The target is a MalT-like TPR region domain-containing protein from leotiomyceta.

Target sequence: MCQRALLGYEKACGPNHTSTLNVVDTFGLLYKFQGNLDEAEKMYQRALQGYEKALGLENVARYRPALVTIENLGDLFAAQERLGEAKEMYSRACTCFQALLGPSSDICQRLERRLASLDAT

Starting minibinder sequence: PSLEDPIVDYVHRMYDIEPDEVRGILDFLARETRGEGESLAQHAILLAAHVDEVVREYRRWAAQ

The two are predicted to dock like this:
């Protein structure tokens, strides 16, 4: 059911349309919840690359769903003890969210706590 | 473990929708798909694919 829906959106809208990419990122969440971390990473990487191709790097930095995908990659890398990669993703997301929402936003504070936790290890 | 809390948090982060409203939207989608037996994962995918339309329809319905 779910994978068949993704194929339908790919055919109807194209593989890099934001609706398709939102679905791809949602599959990343679902795979991570199932413990299928390799497939989750493939989905998040595809979503991020698709956002970058569709919007360009400047607009990706201001597109909230793309920034959440970056944060999700960070969470996924941290869960796999890939702490350098996790830090890189969290730092990227934090910089962009600070610019977009301001440093006092809940998302920025969450990311800063996660970065501080990684530095303590 | 329930899939609901991770999905609510995800939608909140993705679209800046308050968690209680996200729960309402997911319940709205479950109501609109009556008798189909669709899972929470299917509703999350539907919302992701049609976010602006789904939010607009929910808010219109909720304002009645």
């Amino acid at each position: 059911m779910c994978q068949r829906a993704l194929l339908g959106y790919e055919k109807a809208c194209g593989p890099n349309h934001t609706s398709t990419l939102n679905v791809v990122d949602t599959f990343g969440l679902l795979y991570k919840f199932q413990g299928n971390l390799d497939e989750a990473e493939k989905m998040y990487q595809r979503a991020l690359q698709g956002y970058e191709k569709a919007l360009g790097l400047e607009n990706v930095a201001r597109y909230r769903p793309a920034l959440v995908t970056i944060e999700n990659l960070g969470d996924l890398f941290a869960a796999q003890e890939r702490l350098g990669e996790a830090k890189e993703m969290y730092s990227r997301a934090c910089t962009c969210f600070q610019a977009l929402l301001g440093p006092s936003s809940d998302i920025c504070q969450r990311l800063e706590r996660r970065l501080a936790s990684l530095d303590a290890t | 473990p329930s899939l609901e809390d991770p999905i609510v948090d995800y939608v909140h982060r993705m679209y800046d929708i308050e968690p209680d409203e996200v729960r309402g939207i997911l319940d709205f989608l479950a109501r609109e798909t009556r008798g189909e037996g669709e899972s929470l994962a299917q509703h999350a995918i539907l919302l992701a694919a049609h976010v602006d339309e789904v939010v607009r329809e929910y808010r219109r319905w909720a304002a009645q």

All structures and binding outcomes described here are computed predictions, with no measurements behind them.

The first design carries A48Y in binder helix 3, where the alanine rests against target N22 and V23. The predicted effect on binding is strongly unfavorable. The variant cannot be placed reliably on the target, probably because a tyrosine ring does not fit where a methyl group sat. The starting sequence remains the baseline.

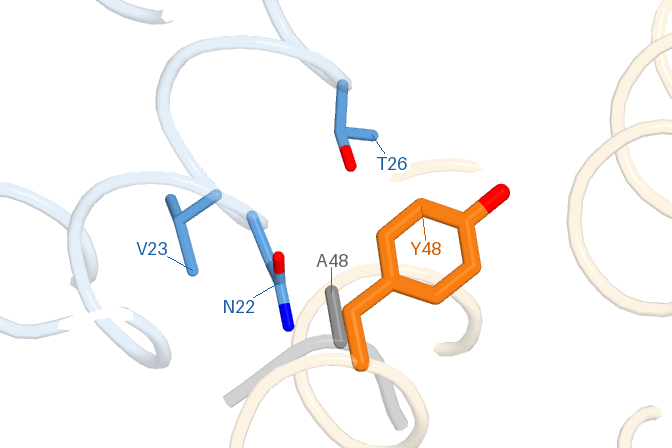
Binder edit A48Y beside target N22, V23 and T26, with the old side chain in gray, the new one in orange and target residues in blue. Throughout, dashed lines are the polar contacts of just the one model drawn; the text counts only contacts that most of the models share.

D16G removes a binder loop aspartate that lies against target R64 and forms a salt bridge with it. In the prediction, the edit seems to help binding, and it enters the baseline. G16 only grazes R64, but binder H12 gains a backbone hydrogen bond to that arginine and a hydrogen bond to target D106, while binder Y10 reaches target V68. Glycine's backbone freedom may let helix 1 settle in a way that outweighs the lost salt bridge.

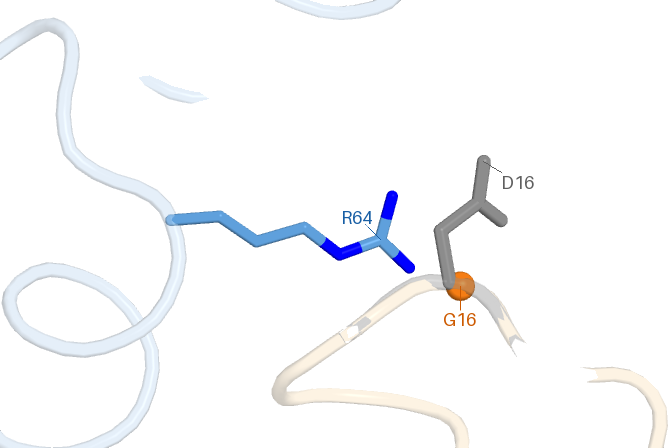
Binder edit D16G beside target R64.

A44K places a lysine in binder helix 3, at an alanine that just brushes target T26. In terms of predicted binding, this is a large step backward from the baseline, and the edit is dropped. No dependable bound arrangement emerges. A long, charged side chain may be hard to keep solvated so near the target surface.

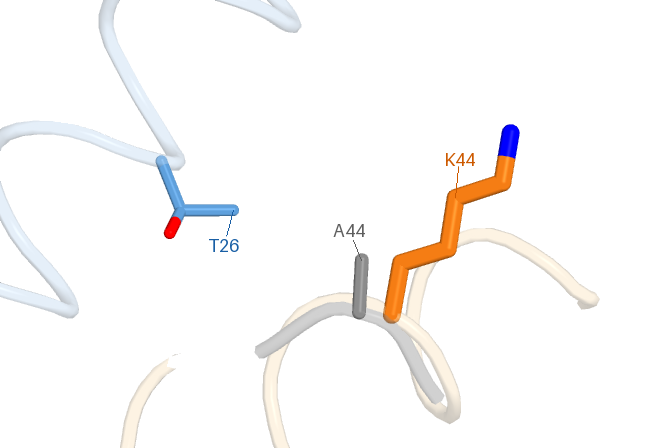
Binder edit A44K, overlaid on the baseline pose, near target T26.

P1D changes the binder's N-terminal proline, which has only marginal contact with target F33. The computed effect on binding is essentially null, and the baseline stands. The aspartate meets F33 just as lightly, suggesting that this position contributes little.

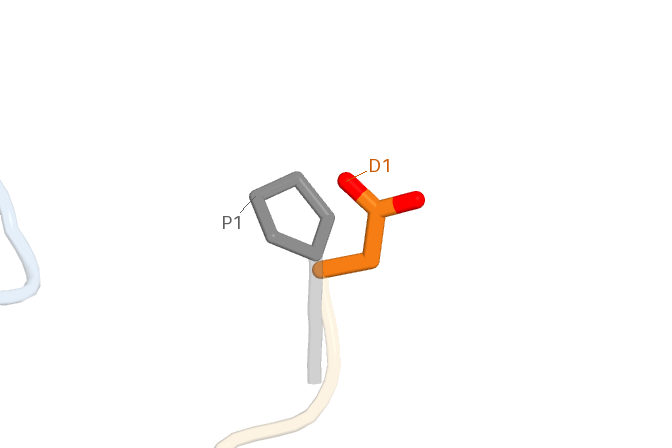
Binder edit P1D, with no target residue close enough to be drawn.

The next design combines M14F and A49F. In binder helix 1, M14 contacts target N22, P65 and V68; in helix 3, A49 sits against target Y9 and makes a backbone hydrogen bond to target S19. As modelled, the pair seems to hurt binding severely, and neither edit is kept. The complex is too uncertain to assign contacts. Added bulk on both helices may prevent close approach, but this design alone cannot divide the blame.

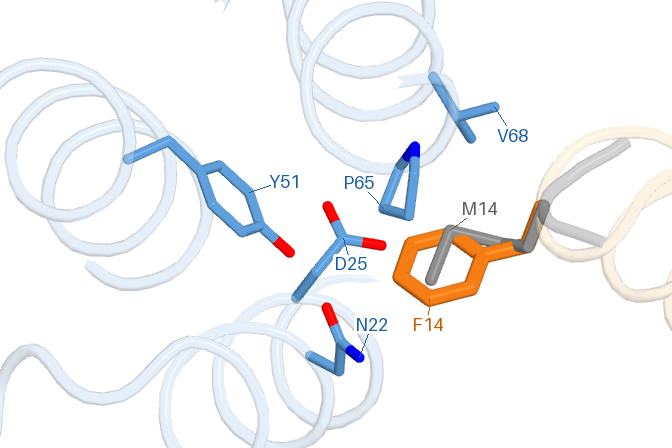
Binder edit M14F among target N22, D25, Y51, P65 and V68.

R13Y and M14L alter neighbors in binder helix 1. R13 forms a salt bridge with target E71, a hydrogen bond to N72 and a backbone hydrogen bond to R64, and lies along V68 and I107. M14 touches target N22, P65 and V68. For predicted binding, the design falls far behind the baseline and is set aside. It has no well-defined placement on the target. Loss of the arginine's charge pairing, a poor fit of the branched leucine, or both could be responsible.

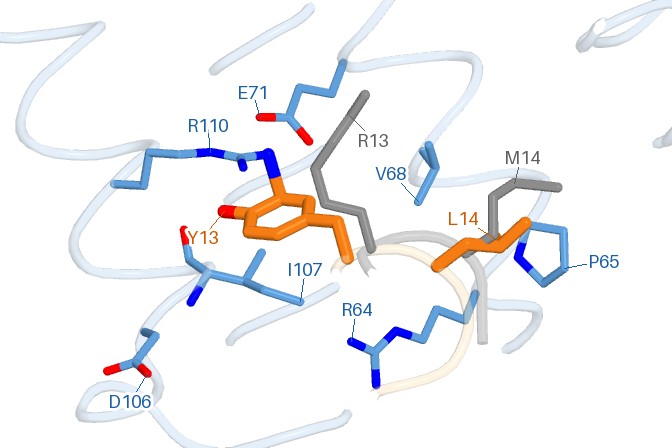
Binder edits R13Y and M14L with target R64, P65, V68, E71 and I107.

S2V and A44L replace two lightly engaged binder residues: the loop serine skims target F33, and the helix 3 alanine skims target T26. Their joint effect on predicted binding is about null, so neither is adopted. V2 makes no consistent contact, and L44 grazes target T26 and L29. Binder M14 gains contact with target D25, while binder L3 loses its packing against target F33, and binder Y10 against target T26 and V68. The apparent tolerance of leucine at position 44 suggests that lysine's difficulty lies in its charge or reach.

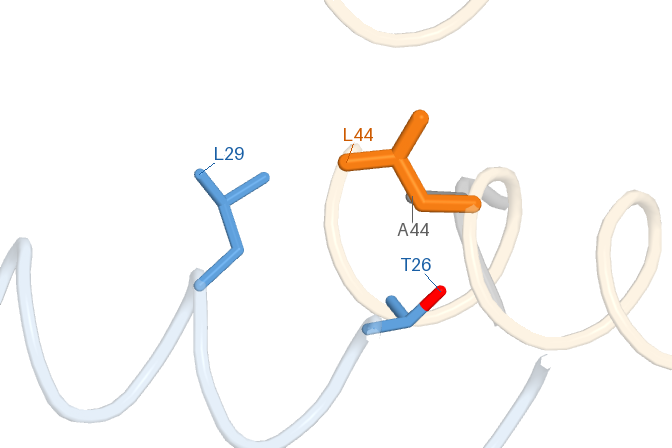
Binder edit A44L near target T26 and L29.

M14F is then made alone, replacing the binder methionine that lies among target N22, P65 and V68. The edit seems to hurt modelled binding and is not retained. The ring keeps all these partners and adds target D25, so the contacts do not explain the loss; a flexible chain may simply fit better. Because the earlier pairing with A49F fares worse still, A49F probably carries a penalty of its own.

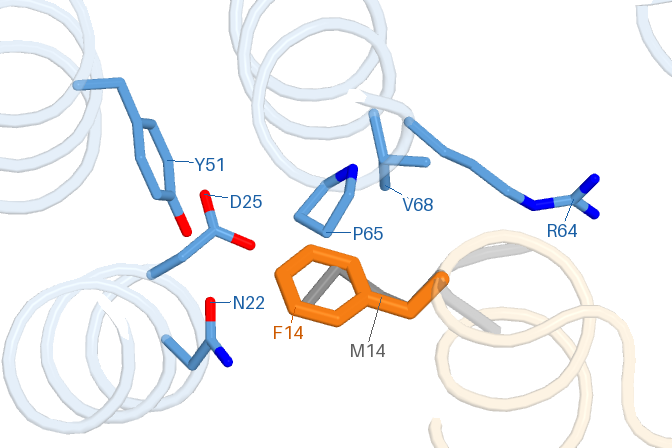
Binder edit M14F with target N22, D25, Y51, R64, P65 and V68.

G16Q restores a side chain to the binder loop, where glycine scarcely reaches target R64. In terms of expected binding, it is a step backward from the baseline, and glycine stays. Q16 rests against R64, but binder H12 loses its hydrogen bonds to target R64 and D106, and binder M14 loses target N22. Those H12 bonds are absent with both aspartate and glutamine, which suggests that a side chain here interferes with the seating of helix 1, whether charged or not.

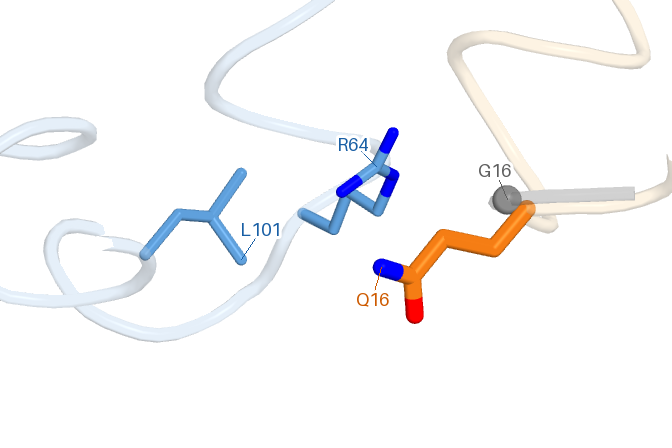
Binder edit G16Q with target R64 and L101.

A49L enlarges the binder helix 3 alanine that touches target Y9 and makes a backbone hydrogen bond to target S19. Its predicted effect on binding is unfavorable, leaving the baseline unchanged. Leucine contacts target Y9 and V23, but the S19 bond disappears, and binder H50 loses both its hydrogen bond and its packing with Y9. The larger residue probably props this end of the helix away from the target, consistent with the penalty inferred for A49F.

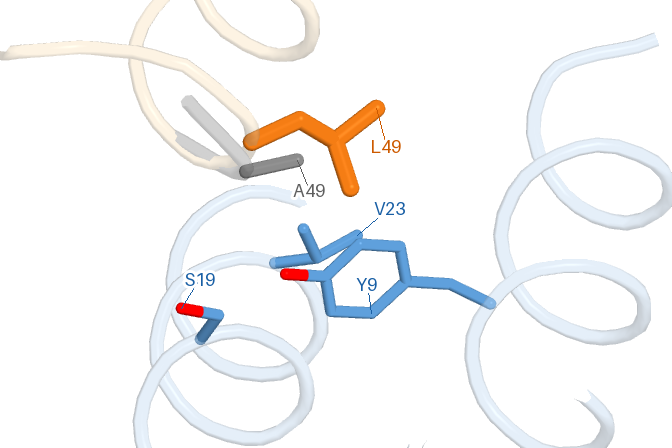
Binder edit A49L with target Y9, S19 and V23.

Y10N shortens a binder helix 1 residue whose tyrosine hydrogen-bonds to target D25 and T26 and lies against both, as well as L29 and V68. By the prediction, the edit seems to help binding greatly, and it joins D16G in the baseline. N10 hydrogen-bonds to target D25 and N72 and still touches L29. Binder M14 gains target D25, and binder Y15 gains a hydrogen bond to target N22, although binder H50 loses its bond to target Y9. The compact amide may link two target helices while letting neighboring binder residues approach more closely.

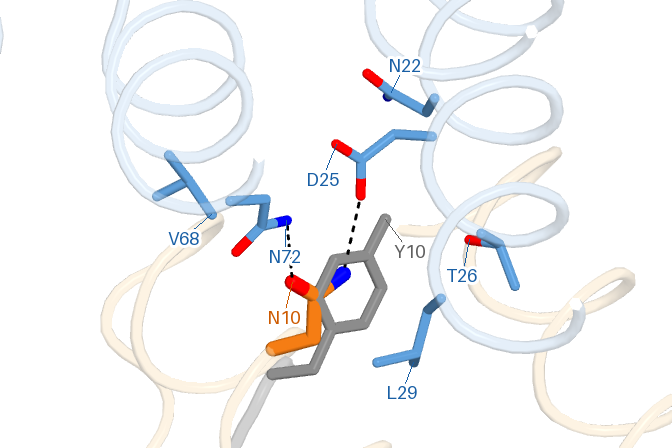
Binder edit Y10N among target N22, D25, T26, L29, V68 and N72.

R13P puts proline into binder helix 1, replacing the arginine that pairs with target E71, bonds to R64 and N72, and lies along V68 and I107. In computed binding, it is a long step back from the baseline and is discarded. No trustworthy pose is obtained. Proline removes the side chain's polar interactions and lacks the backbone NH that a helix needs, so it may disturb both chemistry and shape.

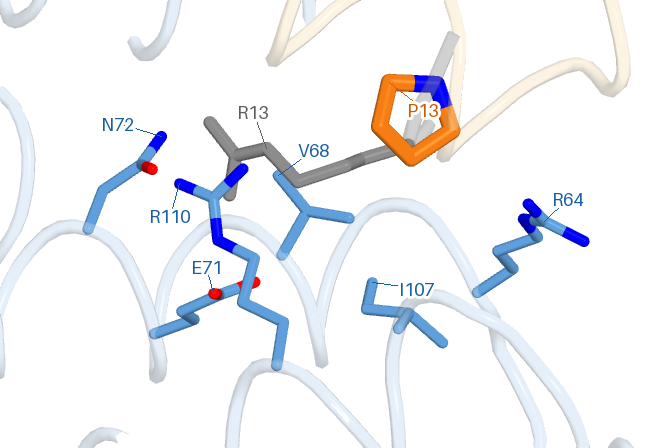
Binder edit R13P, overlaid on the baseline pose, with target R64, V68, E71, N72, I107 and R110.

L3N and R13L both fall in binder helix 1. L3 covers target L30 and F33, while R13 supplies the polar links to target E71 and N72. The combined effect on predicted binding is strongly unfavorable, and both edits are dropped. N3 has no persistent partner, and L13 keeps target R64, V68 and I107 but not E71 or N72. Binder H12 loses target D106, while binder Y15 gains target P65. A hydrophobic patch and a salt bridge are given up together, and either loss could matter.

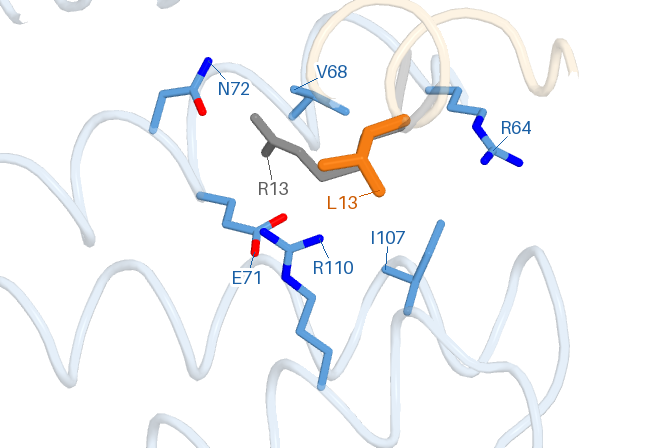
Binder edit R13L with target R64, V68, E71, N72, I107 and R110.

S2F replaces the binder loop serine that brushes target F33, and R13D reverses the binder charge that faces target E71 and lies near target R110. Together they seem to hurt modelled binding, and the baseline is retained. F2 remains peripheral. D13 forms a salt bridge with R110 but places its negative charge close to E71 and makes no bond to target N72. Binder D9, H12 and M14 lose their links to target R110, D106 and N22, respectively, while binder Y15 gains target P65. The new salt bridge may merely displace an existing one, although R13D is not tested alone.

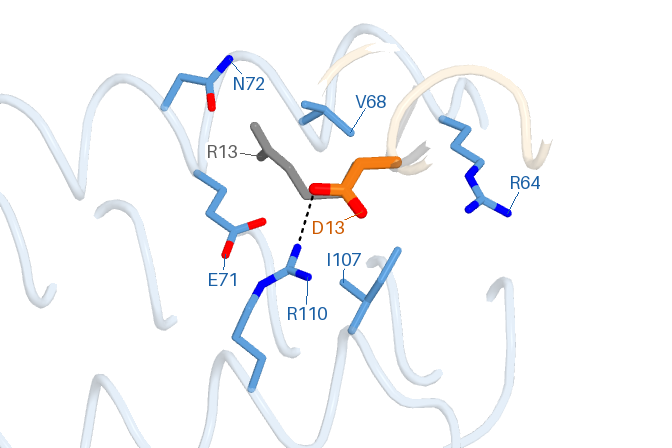
Binder edit R13D with target R64, V68, E71, N72, I107 and R110.

P1Q and N10H change the binder's terminal proline, which grazes target F33, and the helix 1 asparagine that links target D25 and N72. In terms of predicted binding, the design is neither a gain nor a loss, and it is not carried forward. Q1 makes no lasting contact. H10 keeps the D25 hydrogen bond and rests on target T26 and L29, but lacks the N72 bond. Binder M14 loses target D25, and binder Y15 its bond to target N22. A polar residue smaller than tyrosine may therefore matter more at position 10 than the N72 bond itself.

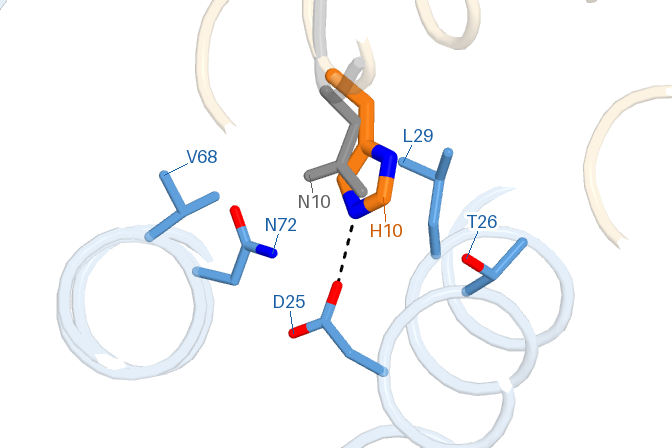
Binder edit N10H with target D25, T26, L29, V68 and N72.

M14Y introduces a phenol ring where the binder methionine fits among target N22, D25, P65 and V68. The expected effect on binding is unfavorable, and methionine stays. Y14 retains these contacts and adds a hydrogen bond to D25, and binder H50 regains its bond to target Y9, so the contacts alone do not account for the result. As with phenylalanine, a rigid ring may be the wrong shape for the site.

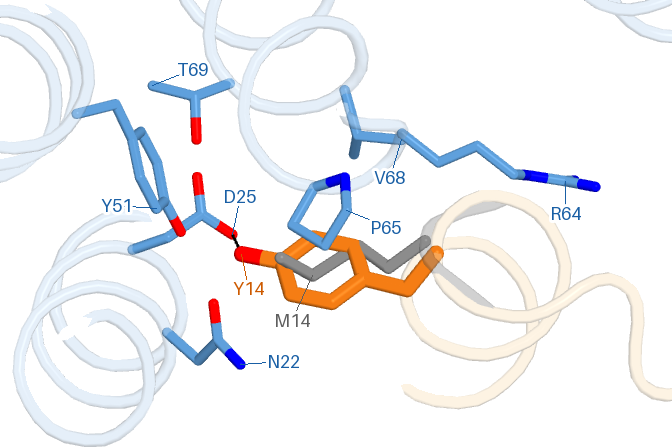
Binder edit M14Y among target N22, D25, Y51, P65, V68 and T69.

Y15F removes the hydroxyl from a binder helix 1 tyrosine that hydrogen-bonds to target N22, and E38L changes a binder loop residue with no regular target contact. The pair seems to help predicted binding, and both edits enter the baseline. F15 lies against target N22 and P65, L38 stays off the interface, and binder H50 recovers its hydrogen bond to target Y9. Nonpolar packing of the ring against proline is a plausible cause, but neither edit is isolated.

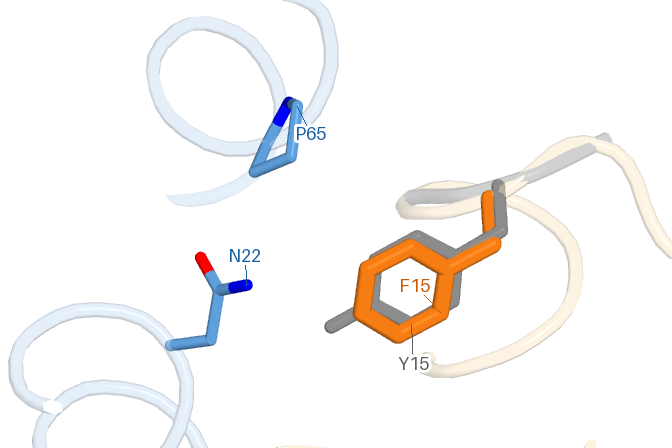
Binder edit Y15F beside target N22 and P65.

H12R replaces the binder helix 1 histidine that hydrogen-bonds to target D106 and makes a backbone hydrogen bond to target R64. In modelled binding, it is roughly level with the baseline, which keeps histidine. R12 preserves the backbone bond, loses D106 and brings a positive charge near target R110. The side-chain bond to D106 thus appears dispensable.

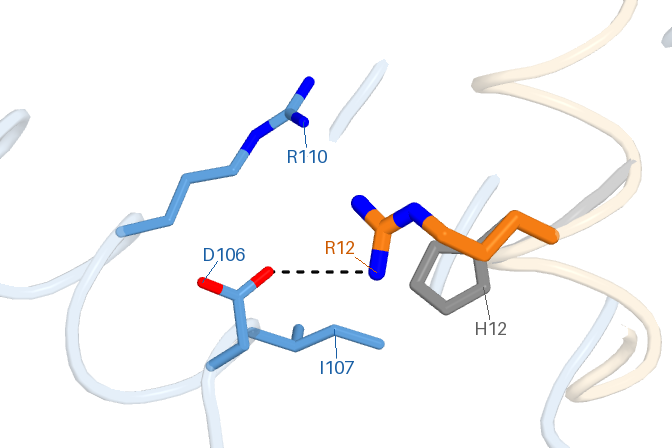
Binder edit H12R with target D106, I107 and R110.

M14E places a carboxylate at the binder position surrounded by target N22, D25, P65 and V68. Its predicted effect on binding is strongly unfavorable, and it is rejected. The model finds no reliable bound position. Glutamate resembles methionine in length, so the likely cost is burying a charge against nonpolar P65 and V68, close to the negative D25.

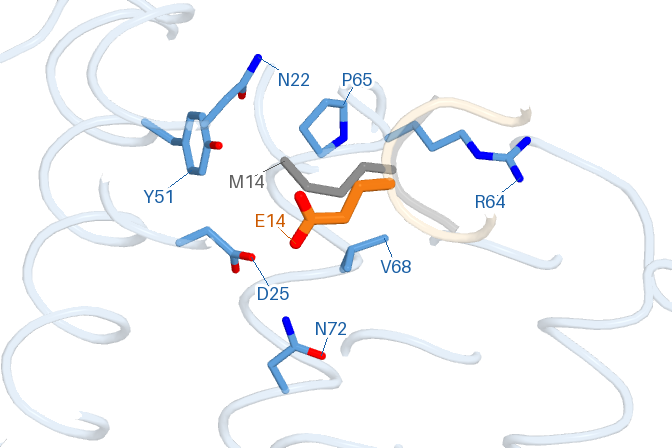
Binder edit M14E, overlaid on the baseline pose, with target N22, D25, P65 and V68.

The best design overall carries Y10N, Y15F, D16G and E38L. Its predicted binding is far better than that of the starting sequence, and its interface is modelled with confidence.

Final sequence: PSLEDPIVDNVHRMFGIEPDEVRGILDFLARETRGEGLSLAQHAILLAAHVDEVVREYRRWAAQ

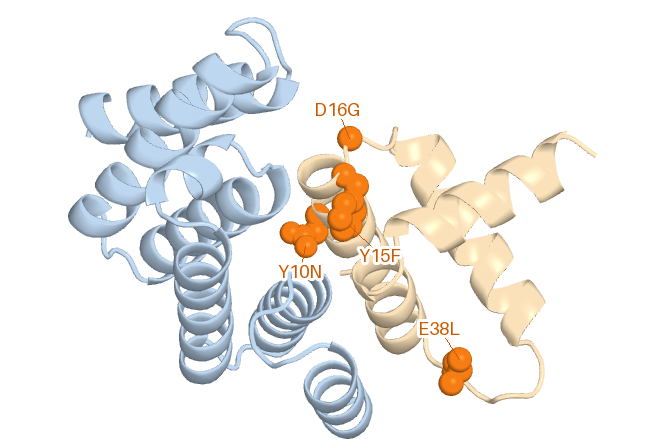
The final complex, with the target in pale blue, the binder in pale orange and side chains that differ from the start as orange spheres.

For this target, the predictions favor a binder whose helix 1 combines polar links with close packing. Position 10 does best with a compact polar residue that bonds to target D25: asparagine, or apparently histidine. Arginine is preferred at 13, facing target E71 and N72, and flexible, uncharged methionine at 14, against target P65 and V68. Glycine is favored at 16, as is phenylalanine at 15, though the latter is assessed only alongside E38L. Binder L3 and P6 cover the hydrophobic patch around target F33, and binder D9 pairs with target R110. On helix 3, alanines at 48 and 49 appear to allow the close approach that sets binder I45 against target C2, V23, F27 and L30, and binder H50 against target Y9.

The predictions disfavor bulky residues at binder positions 48 and 49, lysine at 44, tyrosine at 10, aromatic or acidic residues at 14, and aspartate or glutamine at 16. Every design that replaces binder R13 also ranks lower, although only proline is tested alone. Binder positions 1, 2 and 12 appear more tolerant. An added contact does not by itself improve predicted binding, so each side chain is best judged by its fit and by the neighboring interactions it preserves.